Designing an antibody against ribosomal protein L17

A glutamate, carrying its negative charge on a loop just beyond a helix, marks this site on 50S ribosomal protein L17 from the Parcubacteria group. The helix itself offers small side chains, while other loops bring lysines and an aspartate.

Target sequence: MPYNAQTSKLKRARNQRRALLKSLAANMILHKKICTTETKAKSVRPFVERLISVAKKDSVASRRYAARFLPKNVVTALHTVAAGYHERKGGYTRIVKTISRRRDNTRMAFIEFI

Starting antibody Fv: VH: QVQLQESGPGLVKPSETLSLTCTVSGFSASDYSIHWVRQAPGKGLEWLGVIYPSGFTSYNTPFTSRLTISVDTSKNQFSLKLSSVTAADTAVYYCARNRDNYFLHWGQGTLVTVSS VL: EIVLTQSPDFQSVTPKEKVTITCRASQSVVNWLHWYQQKPDQSPKLLIKHATTLQSGIPSRFSGSGSGTDFTLTINSLEAEDAATYYCQQHFNRPLTFGQGTKLEIK

Here is the predicted structure of the unmutated complex.
Amino acid sequence: MPYNAQTSKLKRARNQRRALLKSLAANMILHKKICTTETKAKSVRPFVERLISVAKKDSVASRRYAARFLPKNVVTALHTVAAGYHERKGGYTRIVKTISRRRDNTRMAFIEFI
Amino acid sequence: QVQLQESGPGLVKPSETLSLTCTVSGFSASDYSIHWVRQAPGKGLEWLGVIYPSGFTSYNTPFTSRLTISVDTSKNQFSLKLSSVTAADTAVYYCARNRDNYFLHWGQGTLVTVSS
Amino acid sequence: EIVLTQSPDFQSVTPKEKVTITCRASQSVVNWLHWYQQKPDQSPKLLIKHATTLQSGIPSRFSGSGSGTDFTLTINSLEAEDAATYYCQQHFNRPLTFGQGTKLEIK
Repeated sequence: MPYNAQTSKLKRARNQRRALLKSLAANMILHKKICTTETKAKSVRPFVERLISVAKKDSVASRRYAARFLPKNVVTALHTVAAGYHERKGGYTRIVKTISRRRDNTRMAFIEFI
Repeated sequence: QVQLQESGPGLVKPSETLSLTCTVSGFSASDYSIHWVRQAPGKGLEWLGVIYPSGFTSYNTPFTSRLTISVDTSKNQFSLKLSSVTAADTAVYYCARNRDNYFLHWGQGTLVTVSS
Repeated sequence: EIVLTQSPDFQSVTPKEKVTITCRASQSVVNWLHWYQQKPDQSPKLLIKHATTLQSGIPSRFSGSGSGTDFTLTINSLEAEDAATYYCQQHFNRPLTFGQGTKLEIK
């Protein structure tokens, strides 16, 4: 198998995963609570928690950092949410498993801000 | 402990600018977002806007052209200016500190009357 | 903009009775809904935060329930000092909004 074909597949898969995480984080920040697969909730949680931790100290630098990953309207929403967590030292989110399952028996969960 | 105190003139003439100060103690003005809320006599509470530690502001839609919220961190003071006032702007004005996305600490409020 | 509709607007209540006040949001606010009590000539006082959590120092006769769009404030045994106006407030999205208020009076 040509090395170039394998490299293109791996690059495309990483780009798709990064885009998924950015989309999940954006949806969570805008809606404060989303329902997704348990696996996706666990994958996006550390990313959202890092975004909140940086945004708590709201500055030009923190907004520029968030803008690397999020659209402008979501950067604004992120800093609105983070402003409430100034005194909190981590643990801004929780994952609540649901009894609901998709047709393929995939476990679903909510991820939400505290 | 945490305190907020609104101050300003009690009477403002129509078409002039309403100017208020919120002086805070027990925390730094550079660390928390502060919201302004008003209440016309006998009416409900109306959110006016917020200023974040970065200096970014967000105003309720009806006020976007008339409202300015600012902060002076060296004085631990927040300011509200509302231009072109009418009798409809007569209200008690509150400042409130955002913590965990609810308002535990409010100022005592200051009544501003807009009258000829 | 998220509209909060309280019910009832006004209620005259006998002491020691149970009082229920509802708040309906025009869209889900998850649990980003808070309840305040306001007495004449006073600033609002936080009672319930995040729909269900009783604020420290608030009597246990107050409780909150609900999530999403439908919320309830309950006073299990009304006291004379509970005569006040009650507001729900959402902090889910800007602009932040309040319900129109529910005024409780003692019979």

Every structure here is computed, and every binding outcome is a prediction, not a measurement. Antibody residues are marked heavy or light and numbered sequentially along each chain.

At the start, heavy Arg99 forms a salt bridge with that glutamate, target Glu87. Heavy Tyr52, Asp100 and Asn101 meet the target helix from Thr80 to Gly84, and light Val30, Trp32 and Phe92 cover target His31 to Lys33.

1. Problem: Which direction does binding move with heavy Ser54Glu, heavy Arg99Glu and light Phe92Tyr? Solution: Sharply downward, in the prediction. No reliable pose emerges. Heavy Ser54 normally hydrogen-bonds to target Asp58 and heavy Arg99 pairs with target Glu87, so both new glutamates may face repulsion, though neither is tested alone. The starting design remains the current lead.

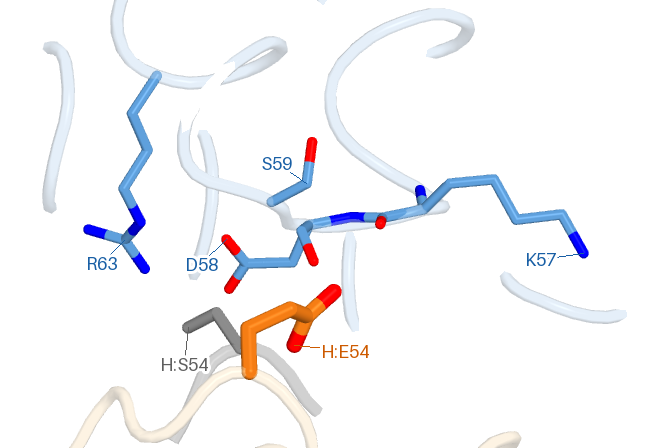
Heavy Ser54Glu overlaid on the starting pose near target Asp58 and Arg63, with the old side chain gray, the new one orange and target residues blue. Each close-up shows one of several predicted models, with close polar atoms joined by dashes; the discussion ignores those that don't recur across predictions.

2. Problem: Determine whether binding rises after heavy Asn101His. Solution: Yes, predicted binding rises greatly. This CDR-H3 position keeps its hydrogen bond to the backbone of target Val81, and the ring adds packing against target Val81, Gly84 and Tyr85. Histidine probably helps by offering a polar group and a flat surface together. This mutant becomes the current lead.

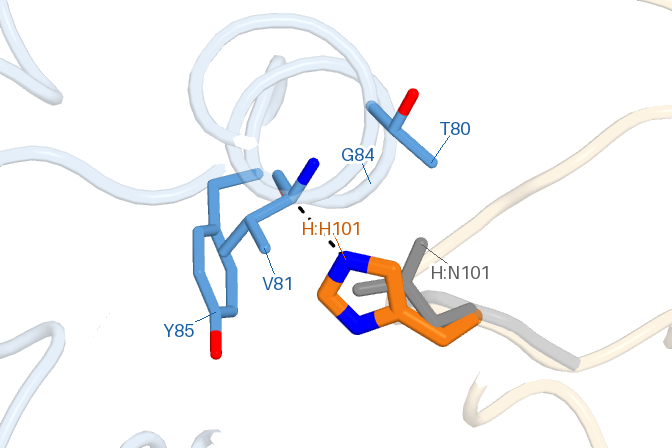
Heavy Asn101His with target Val81, Gly84 and Tyr85.

3. Problem: What is the verdict on heavy Tyr52Phe? Solution: Neutral, with modelled binding about the same. Either ring at this CDR-H2 position rests on target Ala83, suggesting that the hydroxyl is dispensable. Light Arg94 gains a hydrogen bond to target Thr80 without evident benefit. The current lead stays.

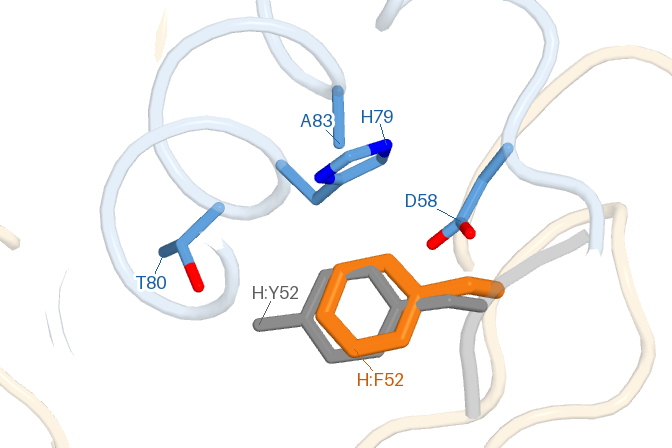
Heavy Tyr52Phe with target Thr80 and Ala83.

4. Problem: Say whether heavy Tyr52Phe, Arg99Tyr and Asp100Gly together raise binding. Solution: They do, as computed. Heavy Phe52 touches target Thr80 as well as Ala83, heavy Tyr99 lies against target Glu87, and heavy Gly100 preserves a backbone hydrogen bond with target Gly84. Salt bridges disappear from heavy Arg97 and Arg99 to target Glu87, and from heavy Asp100 to target Arg88, so these pairs seem inessential. No single mutation can take the credit, and all three enter the current lead.

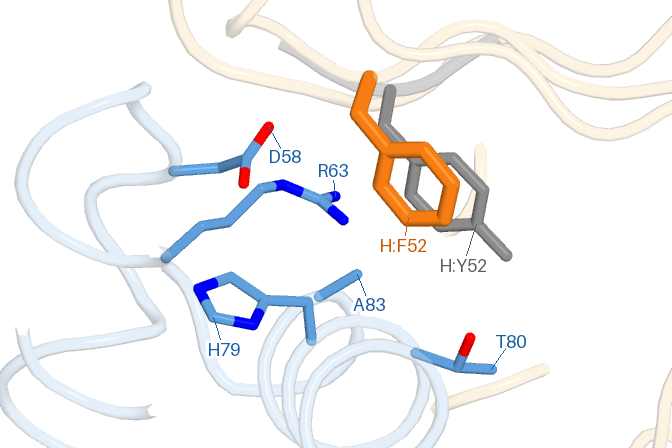
Heavy Tyr52Phe with target His79, Thr80 and Ala83.

5. Problem: Predict the direction in which heavy Ser58Asp shifts affinity. Solution: Neither direction; expected affinity is about unchanged. Neither side chain at this CDR-H2 position keeps contact with the target, which probably explains why the added charge matters little. The mutation is not kept.

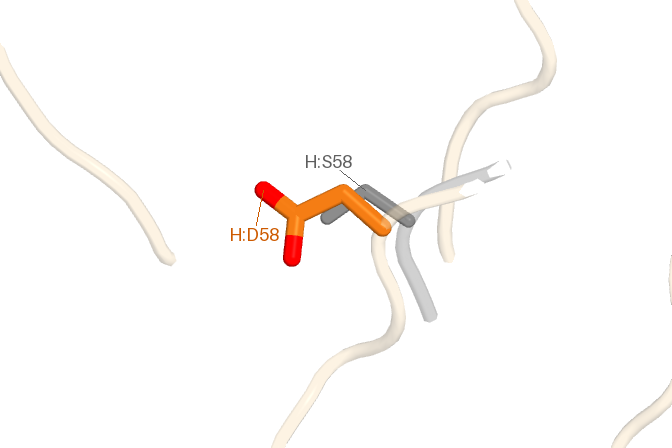
Heavy Ser58Asp, with no target residue close enough to draw.

6. Problem: Say whether heavy Phe56Gly, Tyr99Glu and Gly100Asn hurt or help binding. Solution: They hurt predicted binding badly. Removing the heavy Phe56 ring ends its packing on target Arg63. Heavy Glu99 leaves target Glu87, plausibly repelled, and heavy Asn100 touches target Tyr85 in place of the backbone bond to Gly84. The antibody shifts, with heavy Asp31 and Tyr32 losing target His86 and heavy Phe52 losing target Thr80. The current lead stands.

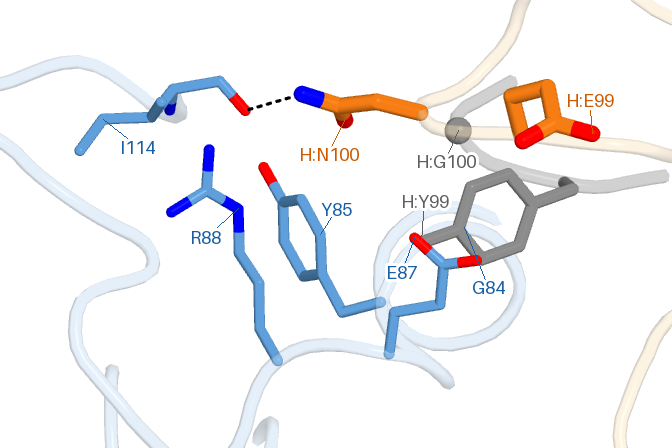
Heavy Gly100Asn and Tyr99Glu with target Gly84, Tyr85 and Glu87.

7. Problem: Which way does binding move with heavy Phe52Arg, heavy Asn98Ile and light Trp32Glu? Solution: Far downward, as modelled, and the pose is uncertain. In the current lead, heavy Phe52 covers target Thr80 and Ala83, light Trp32 covers target Lys32 and Val81, and heavy Asn98 only grazes the helix. Trading two packing rings for charges is a plausible cause, but the effects cannot be separated. None is kept.

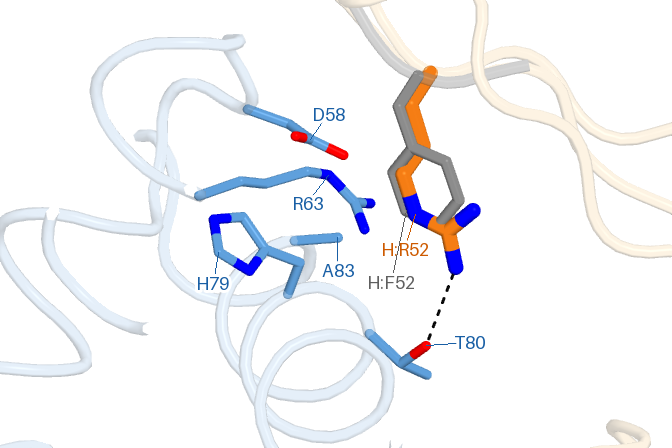
Heavy Phe52Arg with target Asp58, Thr80 and Ala83.

8. Problem: Determine whether binding rises after heavy Phe56Met, light Val30Arg and light His91Asn. Solution: No, predicted binding falls steeply. Light Arg30 in CDR-L1 still touches target Lys33 and adds a salt bridge to target Glu112. Heavy Met56 stays on target Arg63, and light position 91 has no lasting contact either way. However, heavy Phe52 loses target Ala83, and heavy Ser54 loses its backbone bond to target Asp58. The cause is unclear, but a new salt bridge evidently guarantees nothing. The current lead is unchanged.

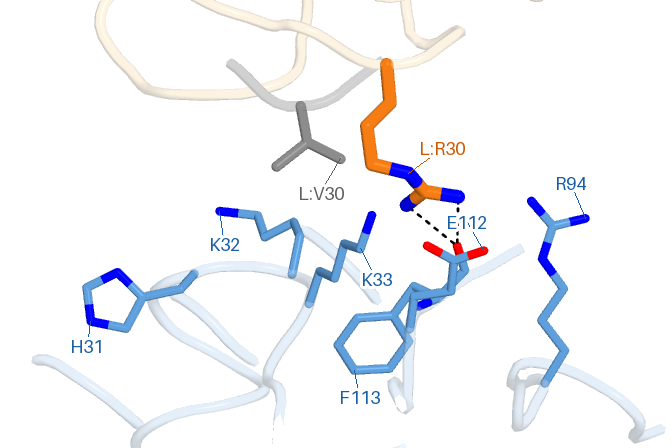
Light Val30Arg with target Lys33 and Glu112.

9. Problem: What is the verdict on heavy His101Asp? Solution: Unfavourable, with much weaker computed binding and no dependable pose. Aspartate lacks the ring, and its charged side chain cannot donate a hydrogen bond as histidine and asparagine can. It probably makes a poor partner for the backbone of target Val81. Histidine stays.

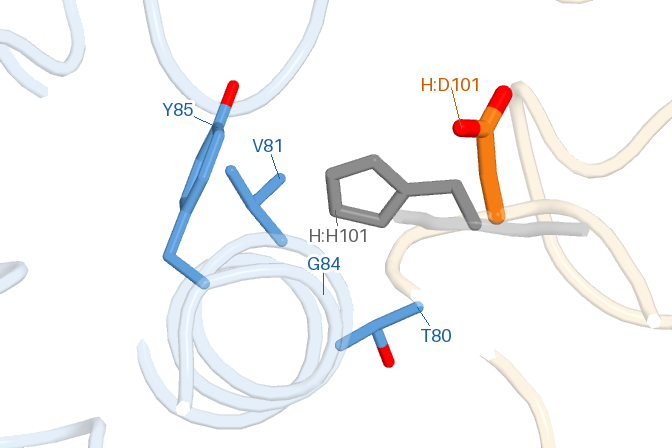
Heavy His101Asp overlaid on the earlier pose, with target Val81, Gly84 and Tyr85.

10. Problem: Say whether light Asn93Gln raises binding. Solution: It doesn't; predicted binding is essentially flat. This CDR-L3 asparagine only brushes target Lys32, and glutamine makes no steady contact, so little seems to be at stake. The mutation is dropped.

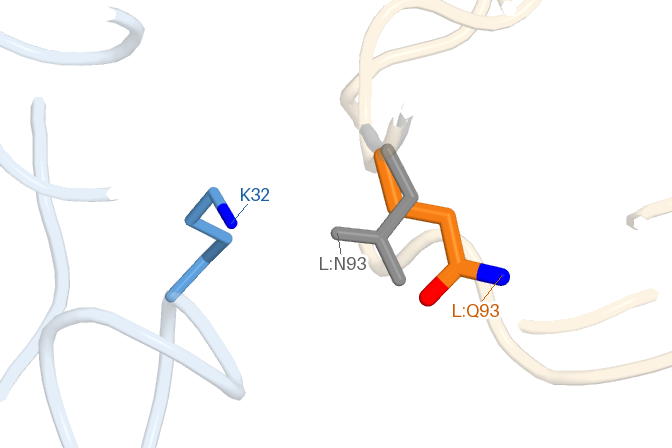
Light Asn93Gln with target Lys32.

11. Problem: Predict the direction in which light Arg94Leu shifts affinity. Solution: Upward; affinity is expected to rise. In the current lead, this CDR-L3 arginine has no steady target partner, whereas leucine settles against target Thr80. A shorter, nonpolar side chain probably suits the threonine's methyl group. The mutation joins the current lead.

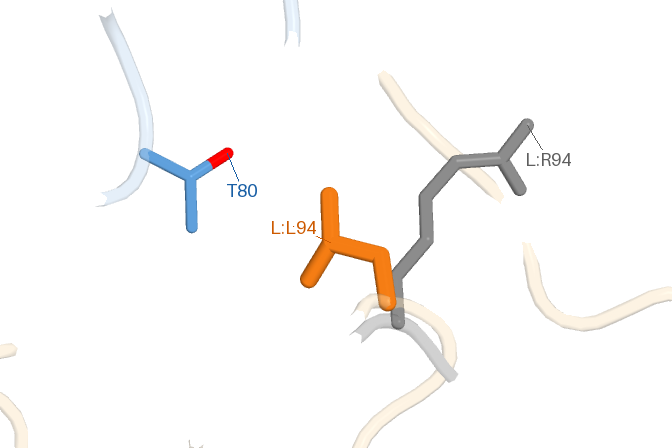
Light Arg94Leu with target Thr80.

12. Problem: Say whether heavy His101Asn, light Phe92Tyr and light Asn93Asp hurt or help binding. Solution: Neither, by the prediction. Heavy Asn101 gives up the ring's packing but hydrogen-bonds to the backbones of target Val81 and Gly84. Light Tyr92 adds a bond to the backbone of target His31, while light Asp93 loses only glancing contacts. The new bonds may offset the lost packing. The current lead holds.

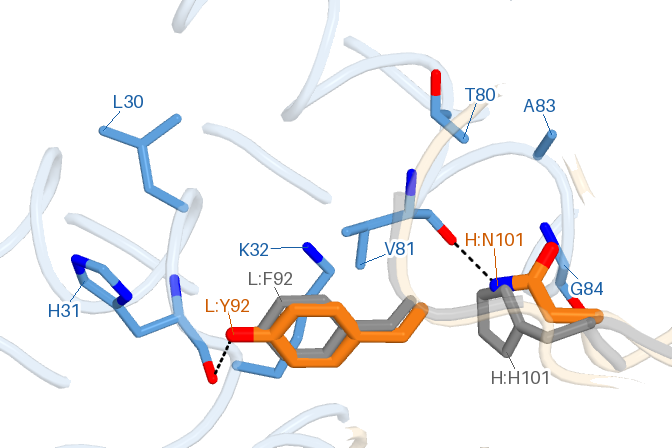
Heavy His101Asn and light Phe92Tyr with target His31, Lys32, Val81 and Gly84.

13. Problem: Which direction does binding move with light Phe92Trp? Solution: Steeply downward, as computed. Both residues lie against target His31 and Lys32 and bond to the latter through their own backbone, so the contacts do not explain the loss. The larger ring may simply fit less comfortably. Phenylalanine stays.

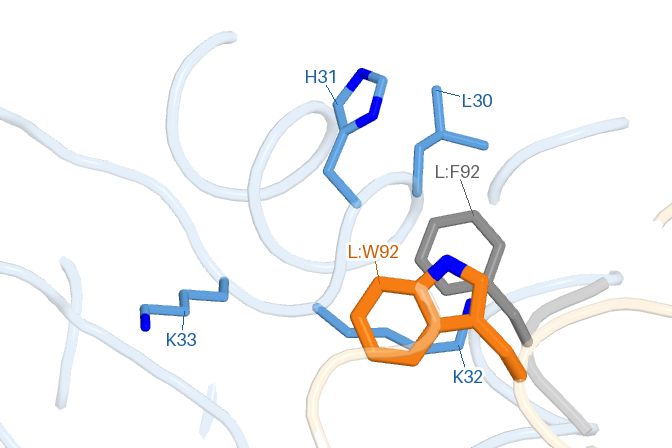
Light Phe92Trp with target His31 and Lys32.

14. Problem: Determine whether binding rises after heavy Ser54Glu, heavy His101Phe and light Phe92Tyr. Solution: No, modelled binding falls greatly, leaving no trustworthy pose. Heavy Ser54 hydrogen-bonds to target Asp58 and Arg63, where glutamate may be too long and repelled by the aspartate. Phenylalanine at heavy 101 offers a ring but no side-chain bond to target Val81. Either could be responsible, while light Tyr92 is tolerated in mutant 12. None carries forward.

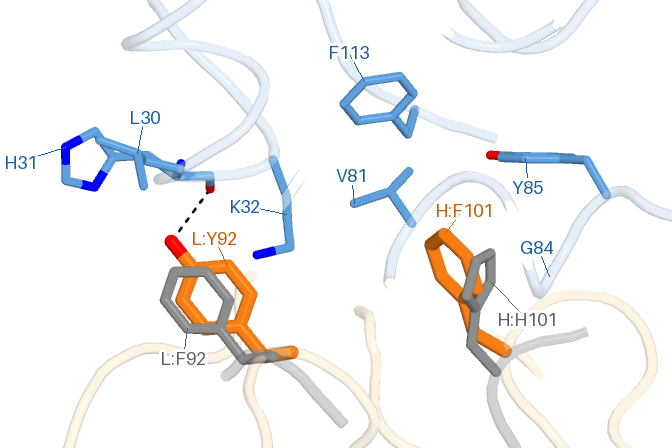
Heavy His101Phe and light Phe92Tyr overlaid on the earlier pose, with target His31, Lys32, Val81 and Tyr85.

15. Problem: What is the verdict on heavy Phe52Lys? Solution: Unfavourable, with weaker predicted binding. Lysine forms a salt bridge with target Asp58 but abandons target Thr80 and approaches the like charge of target Arg63. The contacts of heavy Pro53 and Ser54 with target Asp58 are also disturbed. These costs apparently outweigh the bridge, and the current lead remains.

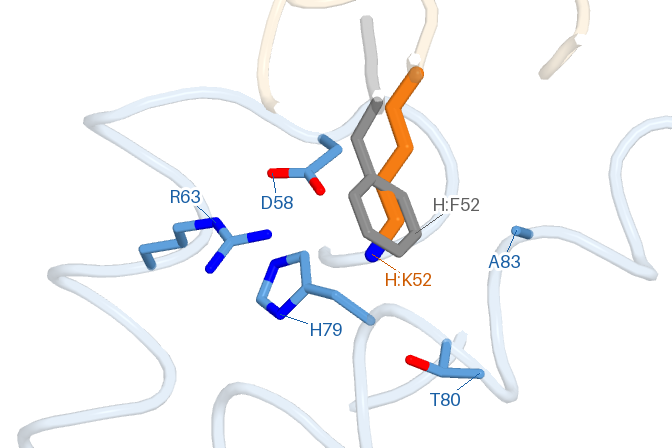
Heavy Phe52Lys with target Asp58, Arg63 and Thr80.

The best design is mutant 11, predicted to bind far better than the start. It carries heavy Tyr52Phe, Arg99Tyr, Asp100Gly and Asn101His, with light Arg94Leu.

Final sequence: VH: QVQLQESGPGLVKPSETLSLTCTVSGFSASDYSIHWVRQAPGKGLEWLGVIFPSGFTSYNTPFTSRLTISVDTSKNQFSLKLSSVTAADTAVYYCARNYGHYFLHWGQGTLVTVSS VL: EIVLTQSPDFQSVTPKEKVTITCRASQSVVNWLHWYQQKPDQSPKLLIKHATTLQSGIPSRFSGSGSGTDFTLTINSLEAEDAATYYCQQHFNLPLTFGQGTKLEIK

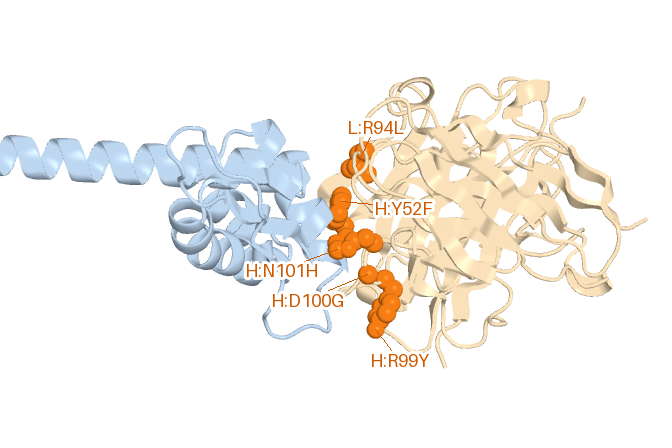
The final complex, with the target pale blue, the antibody pale orange and the side chains that differ from the start as orange spheres.

For this target, the predictions favour close packing along the helix, supported by hydrogen bonds. Heavy 101 prefers a donor for the backbone of target Val81, ideally histidine, which also packs there. Target Thr80 suits an aromatic ring at heavy 52 and leucine at light 94. Tyrosine at heavy 99, introduced alongside glycine at heavy 100, meets target Glu87 without a salt bridge.

Around this core, the favoured design keeps a small polar serine at heavy 54 beside target Asp58. It also retains rings at heavy 32 against target His86, at heavy 56 against target Arg63, and at light 32 and 92 against target Lys32, although most of these are never tested alone.

The predictions argue against aspartate at heavy 101, lysine at heavy 52 and tryptophan at light 92. Less directly, they also disfavour placing glutamates opposite target Asp58 or Glu87, and gaining a salt bridge at the expense of existing packing.